The site on this AsnC family protein from Palleronia mixes acidic, basic and hydrophobic side chains across helices and loops. An antibody Fv has to cover the nonpolar patches while finding partners for the charges between them.

Target: MMNCVFIHLRCRPGSTYRVADALALKELHSELYSTSGDWDLLMKVYIPEGQDVGRFINDNFLDIEDIERSLTTLTFKAF

Starting Fv: VH: EVQLQQSGAELVKPGASVKLSCTASGFTITYEIIHWVKQRPEQGLEWIGRIRPNIGIIRYDPKFQGKATITADTSSNSAYLQVSSLTSEDTAVYYCARDSSTVLDWSYWGQGTSVTVSS VL: DIQMTQTTSSLSASLGDRVTISCRASQDIGTRLNWYQQKPDGTVKLLIYYADTQLSGVPSRFSGSGSGTDYSLTISNLEQEDVATYFCQQWSISATTFGGGTKLEIK

Predicted starting complex, target first:
Amino acid sequence: MMNCVFIHLRCRPGSTYRVADALALKELHSELYSTSGDWDLLMKVYIPEGQDVGRFINDNFLDIEDIERSLTTLTFKAF
Amino acid sequence: EVQLQQSGAELVKPGASVKLSCTASGFTITYEIIHWVKQRPEQGLEWIGRIRPNIGIIRYDPKFQGKATITADTSSNSAYLQVSSLTSEDTAVYYCARDSSTVLDWSYWGQGTSVTVSS
Amino acid sequence: DIQMTQTTSSLSASLGDRVTISCRASQDIGTRLNWYQQKPDGTVKLLIYYADTQLSGVPSRFSGSGSGTDYSLTISNLEQEDVATYFCQQWSISATTFGGGTKLEIK
Repeated sequence: MMNCVFIHLRCRPGSTYRVADALALKELHSELYSTSGDWDLLMKVYIPEGQDVGRFINDNFLDIEDIERSLTTLTFKAF
Repeated sequence: EVQLQQSGAELVKPGASVKLSCTASGFTITYEIIHWVKQRPEQGLEWIGRIRPNIGIIRYDPKFQGKATITADTSSNSAYLQVSSLTSEDTAVYYCARDSSTVLDWSYWGQGTSVTVSS
Repeated sequence: DIQMTQTTSSLSASLGDRVTISCRASQDIGTRLNWYQQKPDGTVKLLIYYADTQLSGVPSRFSGSGSGTDYSLTISNLEQEDVATYFCQQWSISATTFGGGTKLEIK
């Protein structure tokens, strides 16, 4: 069983496409979009049930130095 | 100090297999991408494939599918390339390289391993 | 498959010259292109990534340019230590390919 989370990313100015490339090479997300507003990217990730969500994100994504902020939104039910 | 140390030169007979190693120091390979590249004498560089050890995803250039096998052992901090059914076309220097997730570049390369297939 | 072409396989120049090495992709690669120097002893070094971004520690006389399908490496004020073979490389999620290389010699 997998849990679906959404991760908003704020990137250093001018780096958004380079961050998107780095994320793509990790091959862990199901979807990745550039977005308007206060965030630059929105990423959909499935995380194995029972995994520590915060550790999973930290270990797999947050070594990319041009990511300035992230916000993870947990989901509970799909309609 | 970040380094990739490759195994020593190999002299092998046609039809045999060879397994080359690439051991990292100064970083752990678990969350990195390790690439393998072939260079025949007086020829250009050919990408063989890559591995990301933490998720076990391996990608090969189609012309090496079935010829090359890439593996990793996170406990020994090492990646491996096995080349099977050796012919004279496999005589080359083989490099491993780390793809830096920080800047999406291959800034760290091993020193190369020379493989000679003698008839 | 994206093919990378370096039409000049060898190039001879004098100390102090400016030289330009060309690389052409078979399709638009979105500046996802790196340049490498391979010294005669086999040592490979990254010079330029994302077409025009110089790696820290690389002499300023090395510069990259280009977009779409056409890319260039320029070496200004050529020095003896620049004797090497230069490769371009495109990269993507599924595969990466190298150009055939351009061997630079000092006459």

H: and L: mark the binder's heavy and light chains, each numbered sequentially, and target residues have no prefix. Structures and outcomes alike are computational: a prediction, not an assay, decides each verdict. Each mutant is made from, and compared with, the working design, the best so far.

## Mutant 1

H:Y31W, H:L104Q and L:Y50F alter a tyrosine against D59, a leucine against R18, D21, A22 and L25, and a tyrosine that touches R18 and hydrogen-bonds to D21. The mutant is computed to be unfavorable. No reliable pose emerges. Losing the leucine's nonpolar surface or the hydroxyl at L:50 could each contribute.

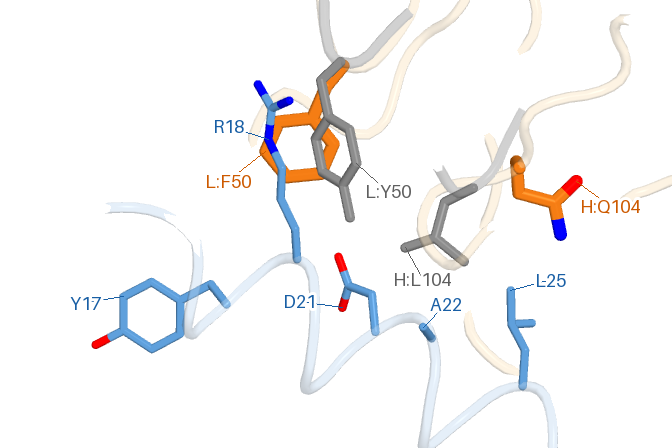
L:Y50F and H:L104Q, laid onto the earlier pose near R18, D21 and L25, with old side chains gray, new ones orange and target residues blue. Dashes in these pictures mark polar contacts in a single prediction; the discussion ignores those that don't recur across predictions.

## Mutant 2

H:D99E lengthens a residue that grazes L25, and H:S101V removes a hydrogen bond to D63. The computed effect is neutral, so the starting design stays. Both new side chains rest against L25, as does L:I93, perhaps offsetting the lost bond and the lost contact of H:Y31 with D59.

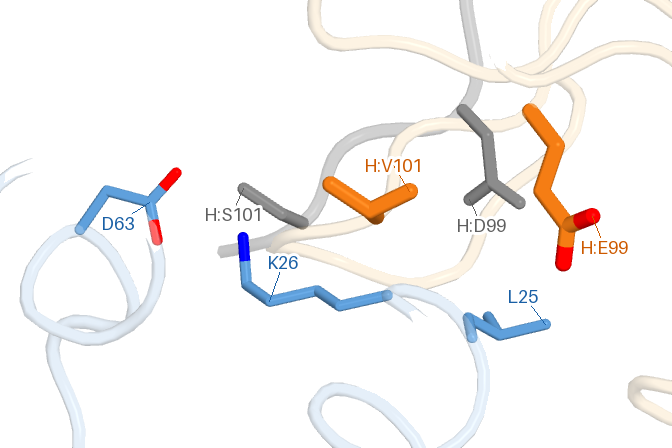
H:S101V and H:D99E with L25, K26 and D63.

## Mutant 3

H:Y31F takes the hydroxyl off the ring against D59, and L:T53G removes a hydrogen bond to R18. Together they are computed to be unfavorable. The complex is too uncertain to interpret, though both substitutions strip polar groups near charged residues.

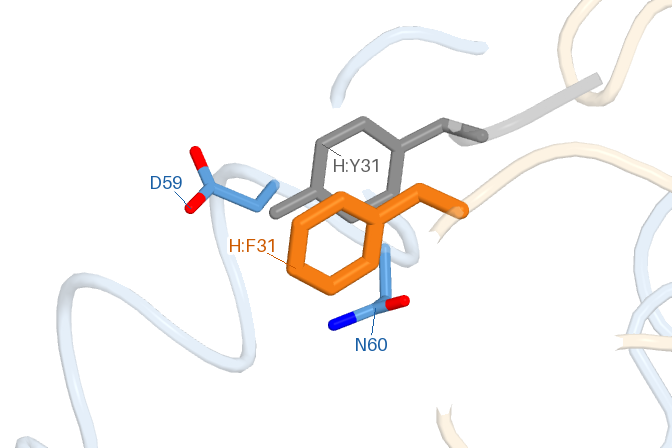
H:Y31F with D59 and N60.

## Mutant 4

H:I55R replaces an isoleucine against L28, while L:T96V changes a residue with no steady contact. This pair is computed to be favorable and becomes the working design. The arginine touches both L28 and F56, H:R59 now lies against E27, and L:I93 reaches L25. A longer side chain plausibly covers more of the hydrophobic patch, though an indirect effect of L:V96, still out of contact, is possible.

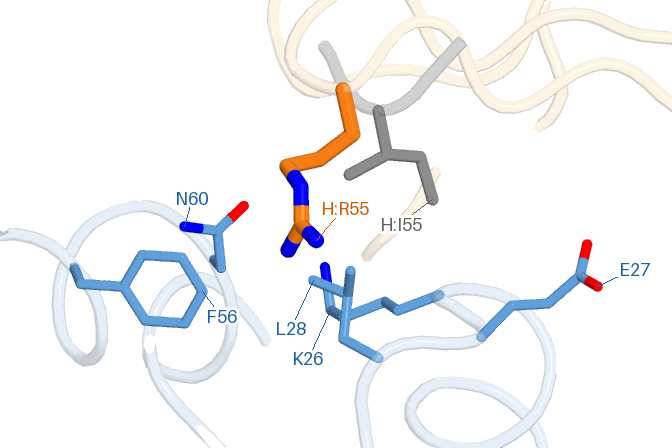
H:I55R with L28, F56 and their neighbors.

## Mutant 5

H:Y31F, H:I57V and L:R32L change residues that touch D59, touch E27 and form a salt bridge with D21, respectively. The result is computed to be strongly unfavorable. No dependable pose is found. Leucine cannot pair with a carboxylate, making the lost salt bridge a likely contributor.

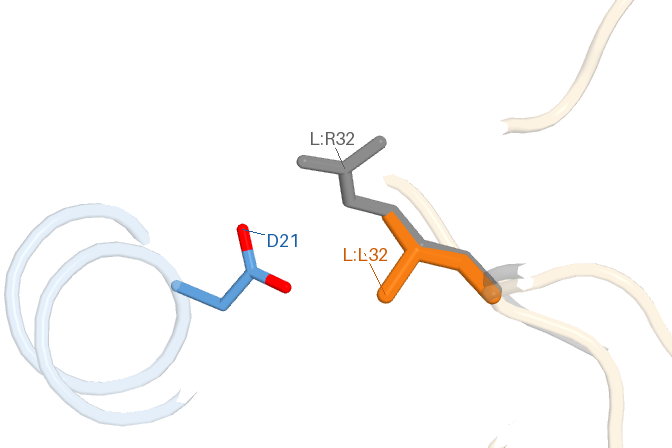
L:R32L, laid onto the earlier pose beside D21.

## Mutant 6

H:R59Q neutralizes a salt-bridge partner of E27, and H:T102K replaces a threonine against D63 and I64. These substitutions are computed to be highly unfavorable. The binder's placement becomes uncertain. E27 loses a countercharge, and lysine may be too long for the threonine's space.

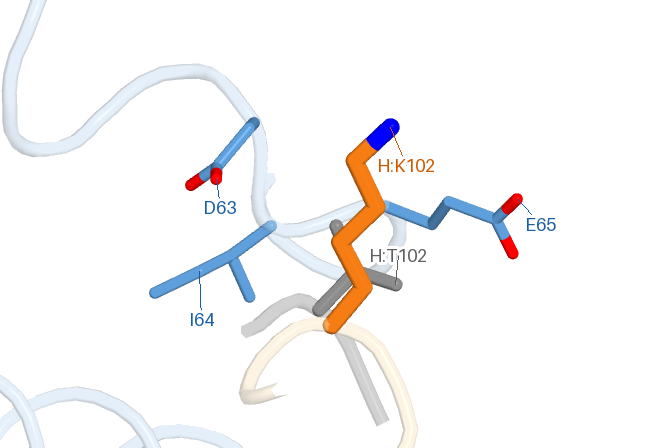
H:T102K with D63, I64 and E65.

## Mutant 7

H:T30F alters a residue without steady contact, H:R52N replaces an arginine pressed against K26, and H:R55Y changes the residue over L28 and F56. The combination is computed to be favorable and is carried forward. H:N52 hydrogen-bonds to the backbone of L25 and K26, H:Y55 keeps the hydrophobic contacts, and H:I33 gains contact with L25. H:F30 has no steady partner. Relief of repulsion from K26 and a ring on the nonpolar patch may both help, but their shares are unknown.

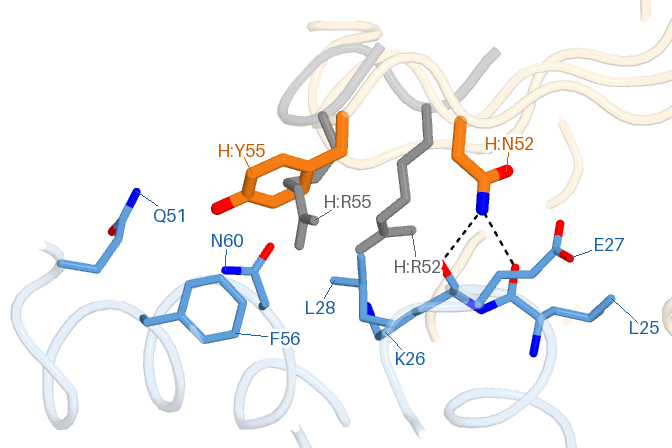
H:R55Y and H:R52N with L25, K26, L28 and F56.

## Mutant 8

H:Y31Q, H:I57G and L:T53V replace the residues against D59 and E27 and a hydrogen-bond partner of R18. Here the change is computed to be strongly unfavorable. Glutamine and valine only brush their partners, glycine has no steady contact, and L:I93 leaves L25. A new hydrogen bond from H:S101 to K26 apparently cannot compensate.

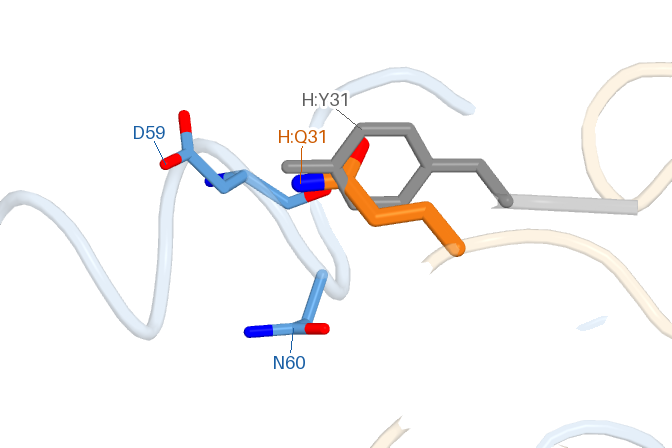
H:Y31Q with D59 and N60.

## Mutant 9

H:R59D and L:R32K change the arginines paired with E27 and D21, and L:T53P removes the hydrogen bond to R18. This set is computed to be very unfavorable. The model settles on no trustworthy arrangement. Aspartate probably repels E27, while the lysine, which keeps its charge, cannot be judged separately.

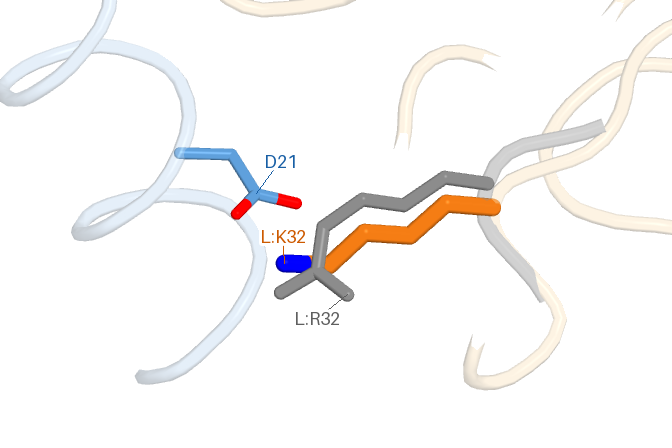
L:R32K, laid onto the earlier pose beside D21.

## Mutant 10

H:D99N turns an acid that grazes L25 into an amide. On its own it is computed to be favorable, and it joins the working design. The contacts are unchanged and do not explain the gain. A neutral group may cost less to shield from water near L25, though the near-neutral result with glutamate leaves this untested in isolation from other effects.

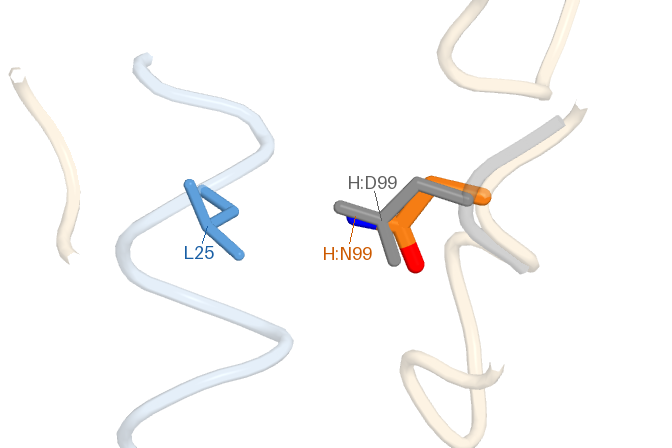
H:D99N beside L25.

## Mutant 11

H:N54F removes a hydrogen bond to N60, and H:Y55R replaces the ring over L28 and F56. The pair is computed to be strongly unfavorable. Phenylalanine takes over that patch and reaches P48, while arginine moves to H29 and S30. H:Y31 leaves D59 for Q51 and F56, and H:N52 trades its backbone bonds for one to E27. The binder seems to slide into a poorer fit.

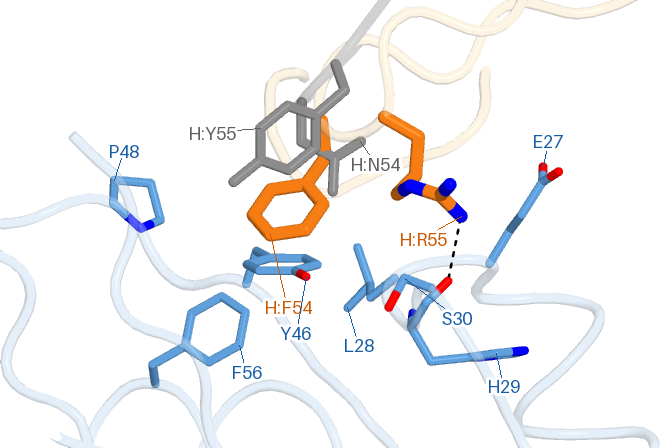
H:Y55R and H:N54F near L28, H29 and F56, with the old binder laid onto the new pose.

## Mutant 12

H:N54F and H:Y55R again replace the partners of N60 and of L28 and F56, now with L:S94N at a position lacking steady contact. This too is computed to be very unfavorable. A similar shift appears: H:F54 covers L28, P48 and F56, H:R55 bonds to the H29 backbone, and H:N52 loses its bonds. L:N94 finds no steady partner and seems to offer no rescue.

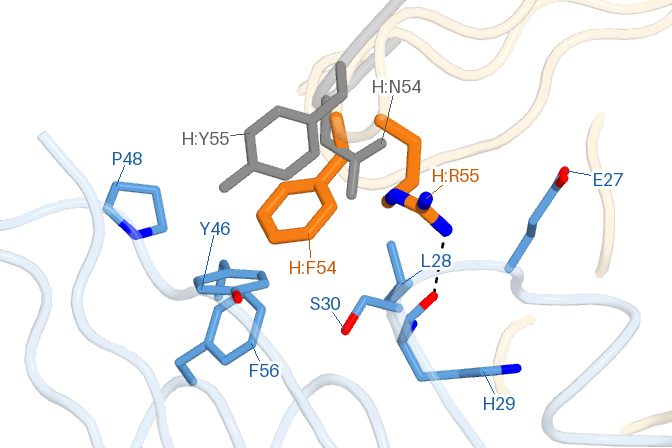
H:Y55R and H:N54F near L28, P48 and F56, with the old binder laid onto the new pose.

## Mutant 13

H:N52Q lengthens the amide bonded to the L25 and K26 backbone, and L:T53P replaces the partner of R18. The outcome is computed to be strongly unfavorable. Glutamine only skims L25, and proline has no steady contact. H:Y55 takes up K26 and N60, while H:N54 loses N60 and H:Y31 loses D59. The extra methylene may misplace the amide, although proline could share the blame.

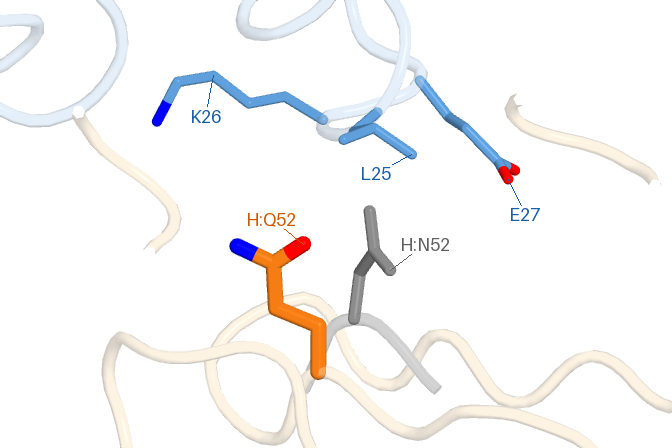
H:N52Q with L25, K26 and E27.

## Mutant 14

H:N54F alone replaces the asparagine bonded to N60. It is computed to be highly unfavorable. The ring touches F56, but H:N52 and L:I93 lose L25, and H:T102 loses I64. Bulk here appears to disturb the wider interface, which could account for mutants 11 and 12 without implicating arginine.

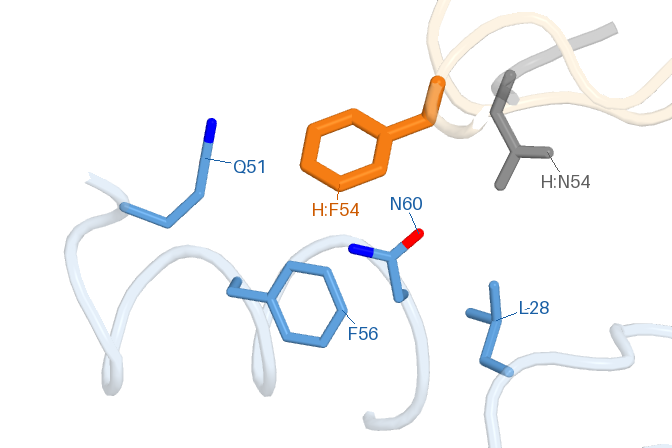
H:N54F with L28, Q51, F56 and N60.

## Mutant 15

L:W91M replaces a tryptophan against D21 and L25. The substitution is computed to be strongly unfavorable. Methionine keeps only L25. H:L104 loses A22, L:Y50 no longer lies against D21, and H:N52 loses its bond to L25. The broad, rigid indole probably supports its neighbors in a way a flexible chain cannot.

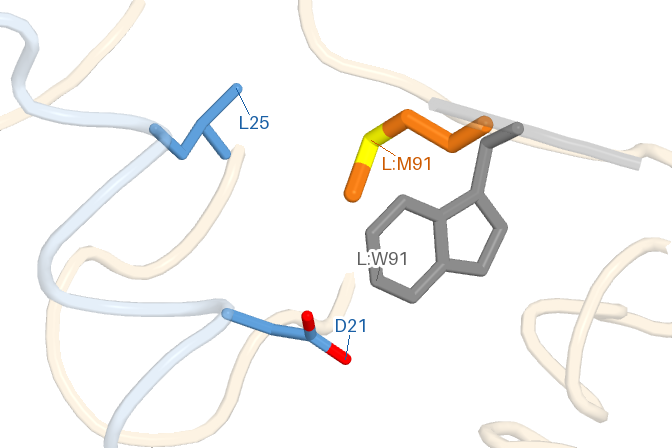
L:W91M with D21 and L25.

## Mutant 16

H:I33P replaces an isoleucine against L25. The change is computed to be very unfavorable. No credible pose remains. Proline offers less nonpolar reach and no backbone NH, so it may both uncover L25 and distort CDR-H1.

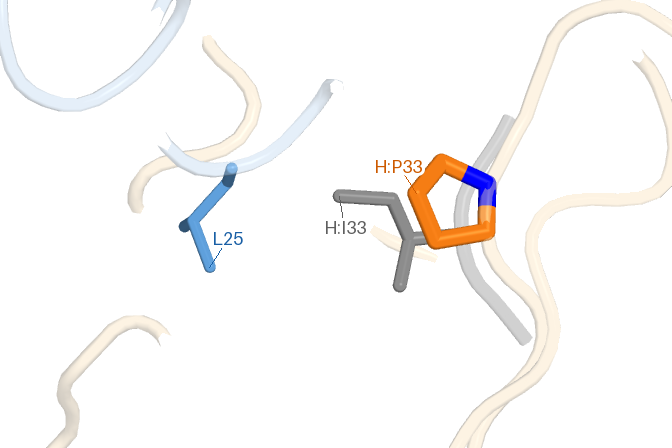
H:I33P, laid onto the earlier pose beside L25.

## What the target wants

The best design is mutant 10, carrying H:T30F, H:R52N, H:I55Y, H:D99N and L:T96V. It is computed to be far more favorable than the start, with moderate confidence in its interface.

Final Fv: VH: EVQLQQSGAELVKPGASVKLSCTASGFTIFYEIIHWVKQRPEQGLEWIGRINPNYGIIRYDPKFQGKATITADTSSNSAYLQVSSLTSEDTAVYYCARNSSTVLDWSYWGQGTSVTVSS VL: DIQMTQTTSSLSASLGDRVTISCRASQDIGTRLNWYQQKPDGTVKLLIYYADTQLSGVPSRFSGSGSGTDYSLTISNLEQEDVATYFCQQWSISAVTFGGGTKLEIK

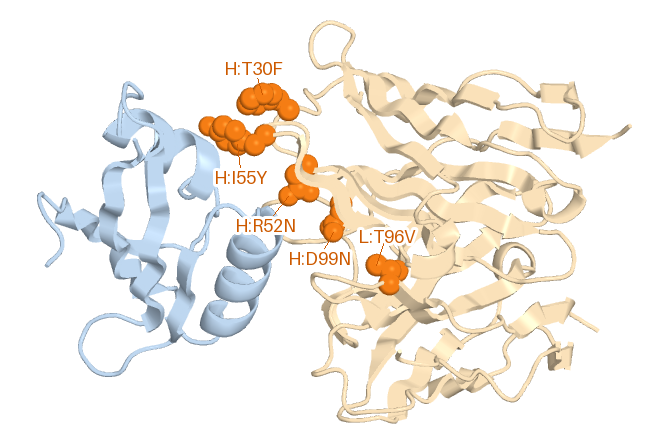
The final complex, with the target pale blue, the binder pale orange and side chains that differ from the start as orange spheres.

The predictions favor nonpolar cover for L25 from H:I33, H:L104, L:W91 and L:I93, and a large side chain such as H:Y55 over L28 and F56. They favor short, neutral amides at H:52 for the backbone of L25 and K26, at H:54 for N60, and at H:99 near L25.

The best model pairs E27 with H:R50 and H:R59, D21 with L:R32 and L:Y50, and R18 with L:T53, while H:Y31 rests on D59. Support for these is less direct, because they change only in combinations or, for H:R50, not at all.

The clearest things to avoid, as predicted by single substitutions, are phenylalanine at H:54, methionine at L:91 and proline at H:33. Combined mutants also argue against removing the countercharges of D21 and E27.